# A minibinder for a Gossypium RNase H domain

The starting design is an 86-residue minibinder that lays its first helix across a largely hydrophobic face of the target, an RNase H type-1 domain-containing protein from Gossypium. Its third strand pairs with the target's C-terminal strand. All structures and binding effects described here are computed, and none has been tested experimentally.

Target sequence: MVFERKVLSMDTLKFHSKMRALLWVRVAFDECMVQERLWWLSPSKCRFDSKPVTLGWCYPPHGWLKFNISGMATEEAMGCGGVLRDEERNVRALFSGPCDAIDADLAKLGAIITALDVIIEIGYMGTGLIIVEIGSLVAYNWLLNKDRRPWLQQTTFADMERRLACVGEVAFSKAKQHGNEIAETLASAGISRRVMFKAWW

Starting binder sequence: DDIIEDIAFGLAAYGMYMADSADAEELFEKLREELEEVLEELGAPDKYPVKIELDKGDGHSTITVTIYDKKGKPVMKAIFIIKDEQ

Predicted structure:
């Protein structure tokens, strides 16, 4: 009985996992569509500029790509995640997995470094620019102002700078509220996992 | 092609929610089985050659899935990185 339930549970879990993951990914990538549907229901109240706290992900310029990233932590474990999208919201890459960080700030640096590694591995050079967009104002300021970087993390920042030199032109951006939810979900899913996953196409 | 995107999302889902093996060789075989099932469900096995590789490194194992088009060009790559316990 327990043996049969575990066998059926394994097969059910495989099917459930595939369907749940496909639905989850589709819902997460439709974040702008949900707000667009509110537009159709109440056009006079769905001016994006009149409701900035509900504005979702901002499209990159034509020909550019945007890599949204997040690092998240619990008391016990850290995760990082990211999603690379073009100006039509087509997903071009994503990653999710554990992060060997001692705090949330280092988890955010780990996410940046992982994103840069993905960009390098893709070999995406010589087309439009890539925007790396971060939800953390603190981490965003570290990228823009070296004087604000904690000195205890200088080896990690040096690792990041070496990758930036390999990538070439990268722009940094601070995500608006609700404009980084896919990256946050991917980072949260990476907490407590043993496997880092990266994919691009 | 929507098929490649569906395969990529399926592999991402597997990586995020199903891959919990401590043994990289066991995970490699599970990934091979799952990928074959996903390809059949999406009608892709005859259109896209697939290569799955296991590379053992210093303290880490890496499983690489590469999908090619009919001309032999890589059109998708997924990487799973597992920290070794042994």
């Amino acid at each position: 009985m327990v043996f049969e339930r575990k066998v059926l549970s394994m097969d059910t879990l495989k099917f459930h996992s595939k369907m749940r993951a496909l639905l989850w990914v589709r819902v997460a990538f439709d974040e702008c569509m949900v707000q667009e549907r509110l537009w159709w229901l109440s056009p006079s109240k769905c001016r994006f500029d009149s409701k900035p706290v509900t504005l979702g992900w901002c499209y990159p310029p034509h020909g550019w790509l945007k890599f949204n990233i997040s690092g998240m932590a619990t008391e016990e474990a850290m995760g990082c995640g990211g999603v690379l999208r073009d100006e039509e919201r087509n997903v071009r890459a994503l990653f999710s997995g554990p992060c060997d960080a001692i705090d949330a700030d280092l988890a955010k640096l780990g996410a940046i470094i992982t994103a840069l590694d993905v960009i390098i591995e893709i070999g995406y050079m010589g087309t439009g620019l890539i925007i790396v967009e971060i939800g953390s104002l603190v981490a965003y300021n570290w990228l823009l102002n070296k004087d604000r970087r904690p000195w205890l993390q200088q080896t990690t920042f040096a690792d990041m700078e070496r990758r930036l030199a390999c990538v070439g032109e990268v722009a940094f951006s601070k995500a608006k509220q609700h404009g980084n939810e896919i990256a946050e979900t991917l980072a949260s899913a990476g907490i407590s996992r043993r496997v880092m996953f990266k994919a691009w196409w | 092609d929507d098929i490649i995107e569906d395969i990529a999302f399926g592999l991402a889902a597997y990586g995020m929610y199903m891959a919990d093996s401590a043994d990289a060789e066991e995970l490699f075989e599970k990934l091979r089985e799952e990928l074959e099932e996903v390809l059949e469900e999406l009608g892709a096995p005859d259109k896209y050659p697939v290569k799955i590789e296991l590379d053992k490194g210093d303290g880490h194992s890496t499983i690489t899935v590469t999908i090619y088009d009919k001309k032999g060009k890589p059109v998708m790559k997924a990487i799973f990185i597992i920290k070794d316990e042994q």

On the first helix, binder Phe9 meets target Phe29 and Val91, while binder Ala12 lies against target Leu94 and Phe197. Binder Lys77, Ile79 and Ile81 make backbone hydrogen bonds to target Trp200, Lys198 and Met196. From the second helix, Glu34 and Glu37 form salt bridges with target Lys18.

Every mutation is in the binder. Each mutant is built from and compared with the current lead, initially the starting design.

## The strand's end and the helices

With Ala22→Ser and Ile82→Val, predicted binding is essentially unchanged. Serine, like alanine, only grazes target Arg194, and valine keeps the contact with target Val195, so isoleucine's extra carbon seems dispensable.

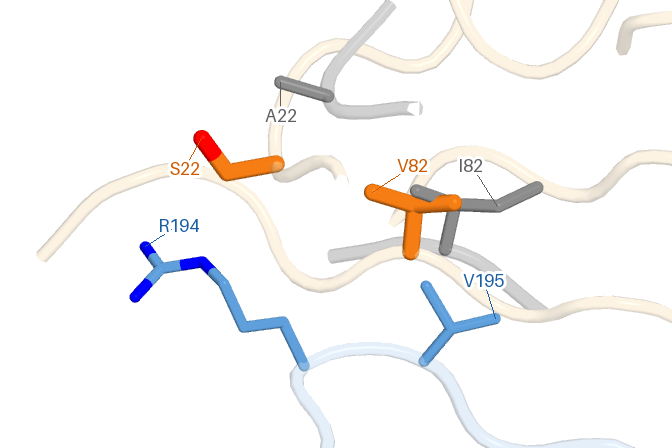
Ile82→Val and Ala22→Ser beside target Arg194 and Val195, with old side chains gray, new ones orange and target residues blue. Here and below, any dashes link polar atoms that lie close in one sampled model; some don't hold up in repeat predictions, and the text doesn't count them.

Ala8→Phe with Glu34→Trp is predicted to bind much more weakly. Alanine touches only target Trp201, whereas the ring also reaches Leu94, Phe197 and Ala199. But the binder shifts, and its residues 9, 11 and 12 lose hydrophobic contacts. Tryptophan also forfeits the salt bridge to target Lys18. Crowding, lost charge or both could be responsible.

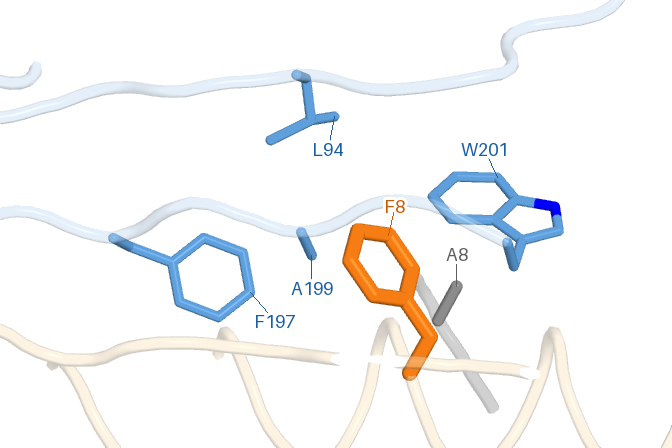
Ala8→Phe among target Leu94, Phe197, Ala199 and Trp201.

The pair Ala12→Glu and Met18→Ile is predicted to be harmless. Glutamate keeps alanine's contacts and adds a salt bridge to target Arg193, while position 18 loses its faint contact there. Binder Met16 and Ala19 lose hydrogen bonds to that arginine, perhaps cancelling the gain.

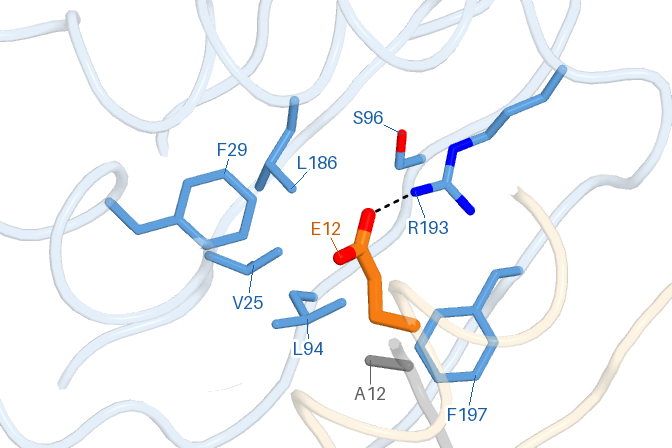
Ala12→Glu with target Leu94, Arg193, Phe197 and their neighbors.

Glu41→Pro and Ile82→Met leave predicted affinity about level. Methionine takes over against target Val195, and proline gives up only a glancing contact with target Lys18.

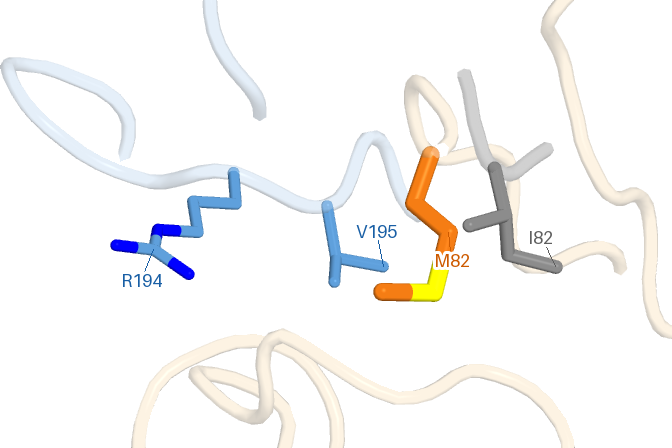
Ile82→Met near target Arg194 and Val195.

## Along the paired strands

For Met76→Thr with Ile79→Met, the predicted effect is negative. Both positions retain their partners, target Trp201 for 76 and Lys198 and Trp200 for 79. The binder moves, however, separating its Ala12 from target Leu94 and its Met16 from target Ala189. Strand mutations may thus unsettle the helix.

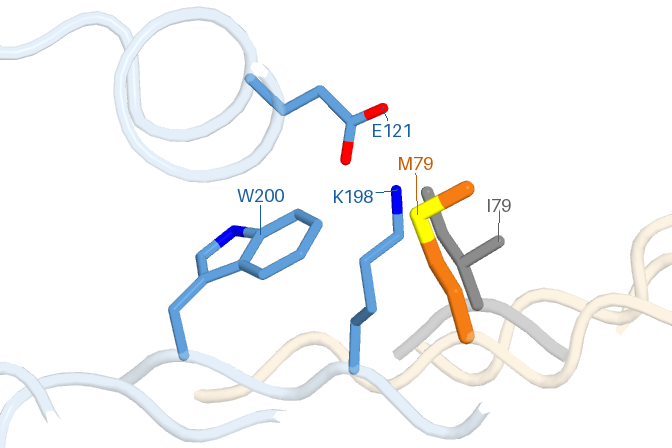
Ile79→Met near target Glu121, Lys198 and Trp200.

Asp20→Pro and Lys77→Arg make little difference to predicted binding. Proline removes a marginal contact with target Arg193. Arginine, long and positive like lysine, still lies against target Trp200 and keeps the backbone hydrogen bond.

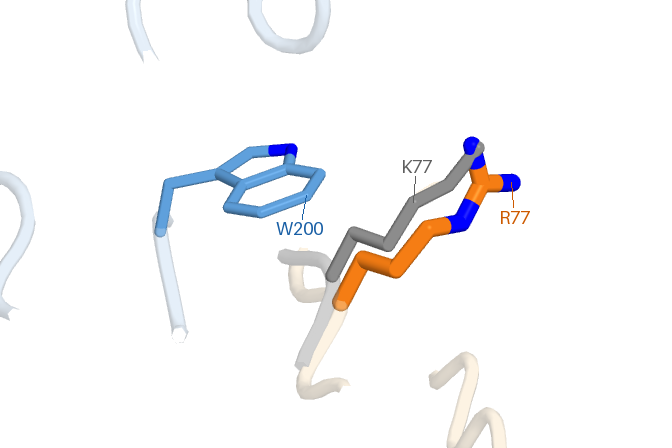
Lys77→Arg beside target Trp200.

Predicted affinity falls sharply with Lys77→Ile and Ala78→Phe. Position 77 stays with target Trp200, and 78 with target Phe197 and Ala199, but binder residues 8, 9 and 11 lose their hydrophobic partners. A ring in place of a methyl group plausibly wedges the helix away, though isoleucine may contribute.

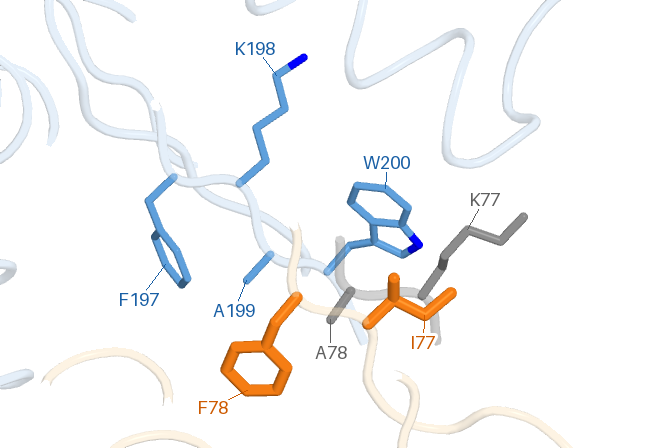
Ala78→Phe and Lys77→Ile along target residues Phe197 to Trp200.

Leu27→Ile with Ile81→Arg is predicted to bind about as well as the current lead. Position 27 loses a slight touch on target Val195. Arginine gives up side-chain packing with target Met196 but keeps the backbone hydrogen bond, which may be what matters more here.

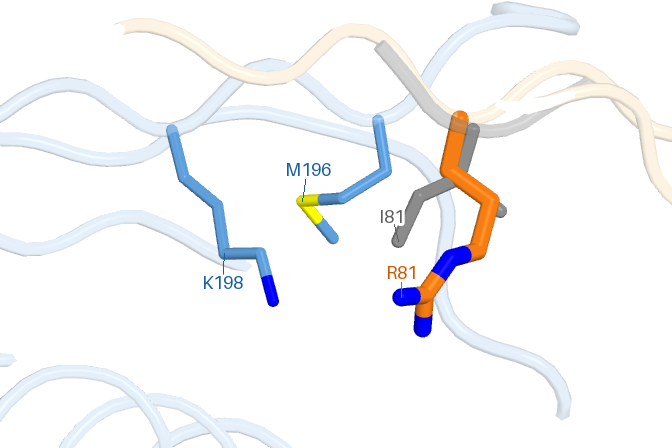
Ile81→Arg near target Met196 and Lys198.

## The first helix and the following loop

Ala8→Leu and Phe9→Gln together are predicted to be harmful. Leucine still meets target Trp201, but glutamine abandons target Phe29 and Val91 and merely brushes Leu22, Val25 and Arg26. Binder Ala12 and Met16 also lose contacts. A polar amide probably suits this greasy patch poorly, although added bulk at 8 could equally be the cause.

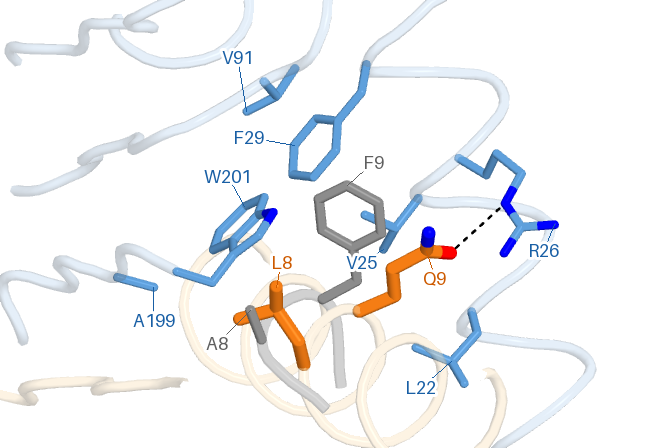
Phe9→Gln and Ala8→Leu with target Val25, Phe29, Val91, Trp201 and nearby residues.

The mutant with Phe9→Val and Ala12→Trp is predicted to bind more tightly and becomes the current lead. Valine loses the ring's contacts and makes no lasting new ones. Tryptophan reaches beyond alanine's footprint to target Leu186 and Ala189, stays against Phe197 and hydrogen-bonds to Ser96. An indole offers both a broad nonpolar face and an NH donor, making it the likelier source of the gain, though it is not tested alone. As the binder resettles, its Asp20 forms a salt bridge with target Arg193.

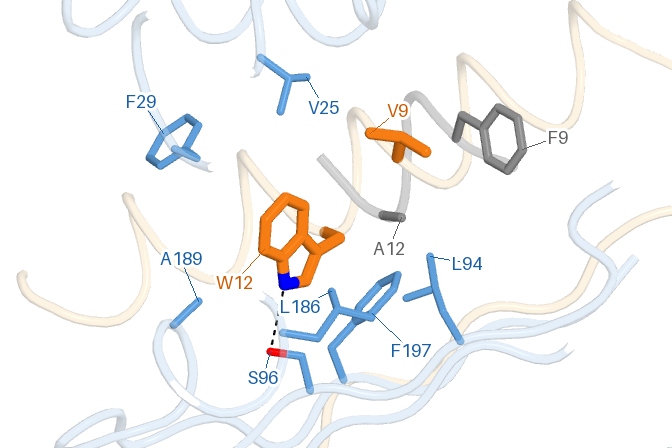
Ala12→Trp and Phe9→Val with target Phe29, Ser96, Leu186, Ala189, Phe197 and their neighbors.

Predicted binding is severely reduced by Asp20→Arg and Met76→Asp. The complex cannot be modeled reliably, so the new contacts are unknown. Arginine may be repelled by target Arg193, which the old aspartate attracts, and a carboxylate is probably a poor substitute for methionine against target Trp201.

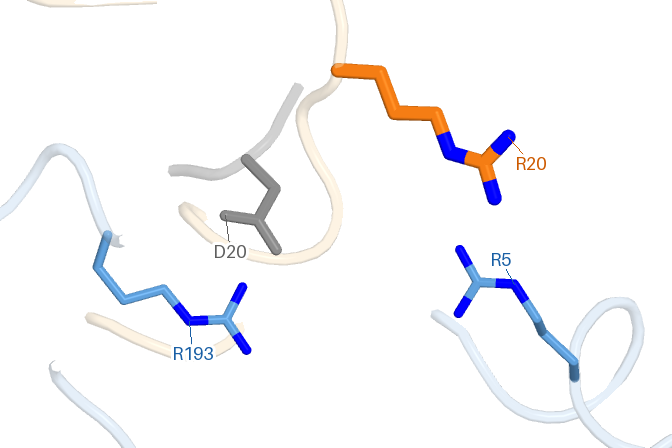
Asp20→Arg, laid onto the earlier design's pose, with target Arg5 and Arg193.

## The strand beside target Val195

Glu41→Ser with Ile82→Asp has a roughly neutral predicted effect. Serine comes just within reach of target Lys18. Aspartate keeps the contact with target Val195 and adds a salt bridge to Arg194, but neighboring binder Ile81 and Lys83 each lose an interaction, possibly offsetting it.

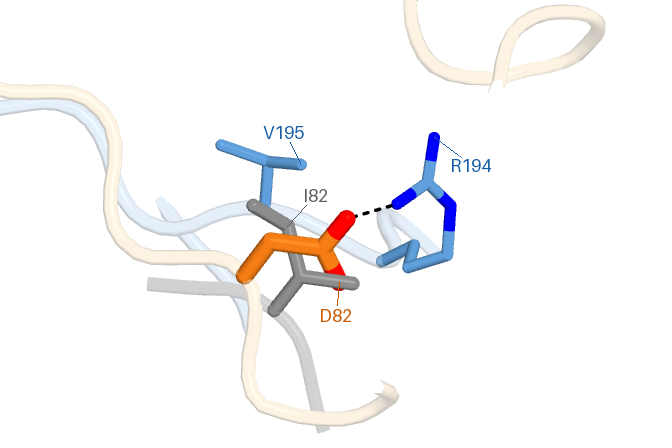
Ile82→Asp beside target Arg194 and Val195.

Met76→Gln and Phe80→Tyr are predicted to weaken binding. Glutamine remains against target Trp201, and tyrosine against target Val195 and Phe197, but both add polarity to hydrophobic contacts. The binder also shifts, bringing its Glu5 near the like-charged target Asp30, while its Asp2 gains a salt bridge to target Arg26. No single cause stands out.

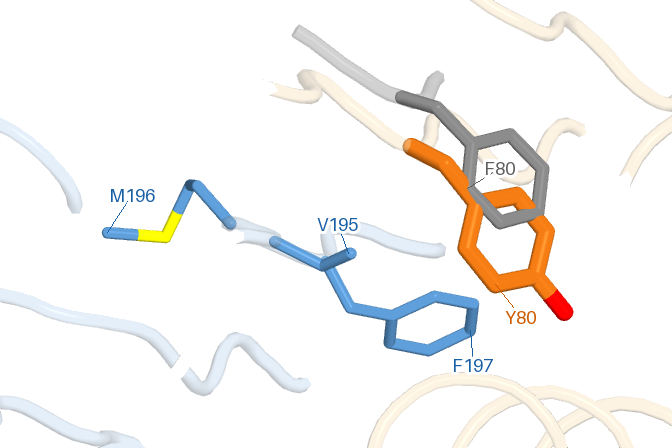
Phe80→Tyr beside target Val195, Met196 and Phe197.

## Where helix, loop and strand meet the target

With Val9→Tyr and Asp20→Asn, predicted affinity rises, and this mutant takes over as the current lead. Where valine has no steady partner, tyrosine reaches target Val25, Phe29, Leu94 and Trp201, restoring an aromatic ring to this patch. Asparagine trades the salt bridge with target Arg193 for a hydrogen bond to the backbone of target Arg194. Either mutation, or both, may supply the gain.

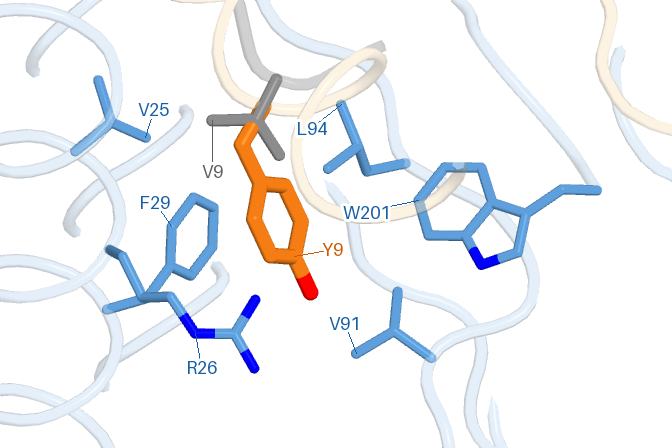
Val9→Tyr among target Val25, Phe29, Leu94, Trp201 and nearby residues.

Glu34→Gln plus Phe80→Asn is predicted to be very harmful. Glutamine loses glutamate's salt bridge, hydrogen bond and packing with target Lys18. Asparagine still touches target Val195 and Phe197, but a small amide probably replaces a nonpolar ring badly. Both mutants that remove Glu34 fare very poorly, although each carries another suspect.

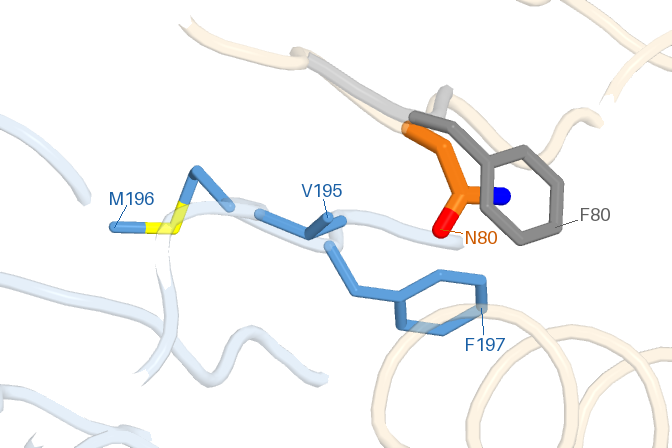
Phe80→Asn near target Val195, Met196 and Phe197, with the old binder laid onto the new pose.

Combining Met16→Gln and Ile82→Glu lowers predicted affinity. Methionine spans target Ser96, Ala189, Arg193 and Val195, whereas glutamine engages only Arg193. Glutamate, replacing a now loosely engaged isoleucine, forms a salt bridge with target Arg194. Since position 82 tolerates aspartate earlier, losing methionine is the likelier cost.

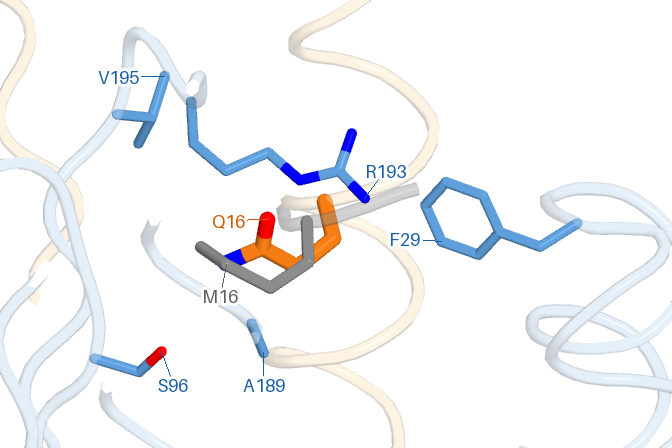
Met16→Gln with target Ser96, Ala189, Arg193 and Val195, the old binder laid onto the new pose.

For Ala78→Glu with Ile81→Phe, the predicted effect is strongly negative. No dependable arrangement emerges, so any explanation is tentative. Glutamate would put charge and bulk where alanine fits against target Phe197 and Ala199. Phenylalanine might disturb the pairing at target Met196, though arginine is tolerated at 81.

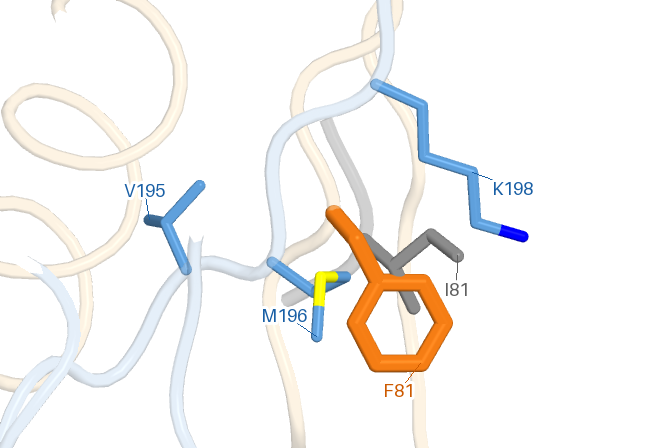
Ile81→Phe, laid onto the earlier design's pose, near target Val195, Met196 and Lys198.

Met16→Ile with Lys83→Arg is predicted to bind more weakly. Arginine preserves lysine's salt bridge to target Asp100 and its hydrogen bonding to Arg194. Isoleucine, like glutamine before it, retains only target Arg193. Hydrophobicity alone therefore seems insufficient at 16, where methionine's flexible reach may be needed.

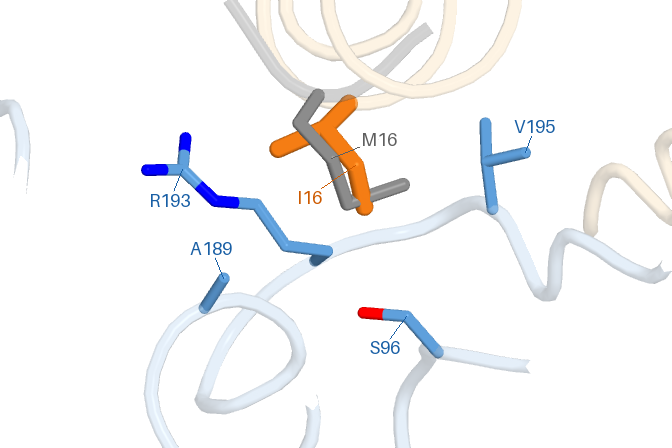
Met16→Ile with target Ser96, Ala189, Arg193 and Val195, the old binder laid onto the new pose.

## The whole interface

The best design carries Phe9→Tyr (by way of valine), Ala12→Trp and Asp20→Asn. It is predicted to bind far more tightly than the starting design, and its interface is modeled with confidence.

Final binder sequence: DDIIEDIAYGLWAYGMYMANSADAEELFEKLREELEEVLEELGAPDKYPVKIELDKGDGHSTITVTIYDKKGKPVMKAIFIIKDEQ

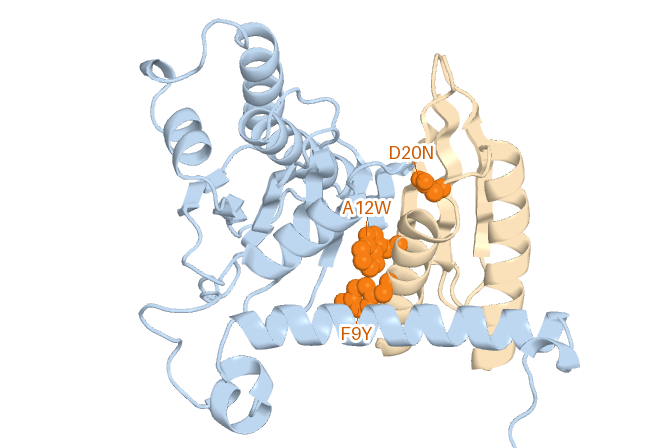
The final complex, with the target pale blue, the binder pale orange and side chains that differ from the start as orange spheres.

On the first helix, the predictions favor an aromatic ring at 9 against target Val25 and Phe29, tryptophan at 12 beside target Ser96, Leu186 and Phe197, and a long, flexible methionine at 16. Asparagine suits the following loop at 20, and glutamate at 34 complements target Lys18.

On the strand, they favor backbone pairing through 77, 79 and 81, with methionine at 76 and phenylalanine at 80 covering nonpolar target side chains. Position 82 appears permissive, but an added salt bridge there brings no evident benefit.

Because the mutations come in pairs, the warnings are inferences. The predictions argue against enlarging the alanines at 8 and 78, making 16, 76 or 80 more polar, removing the charge at 34, or placing a positive charge at 20 beside target Arg193.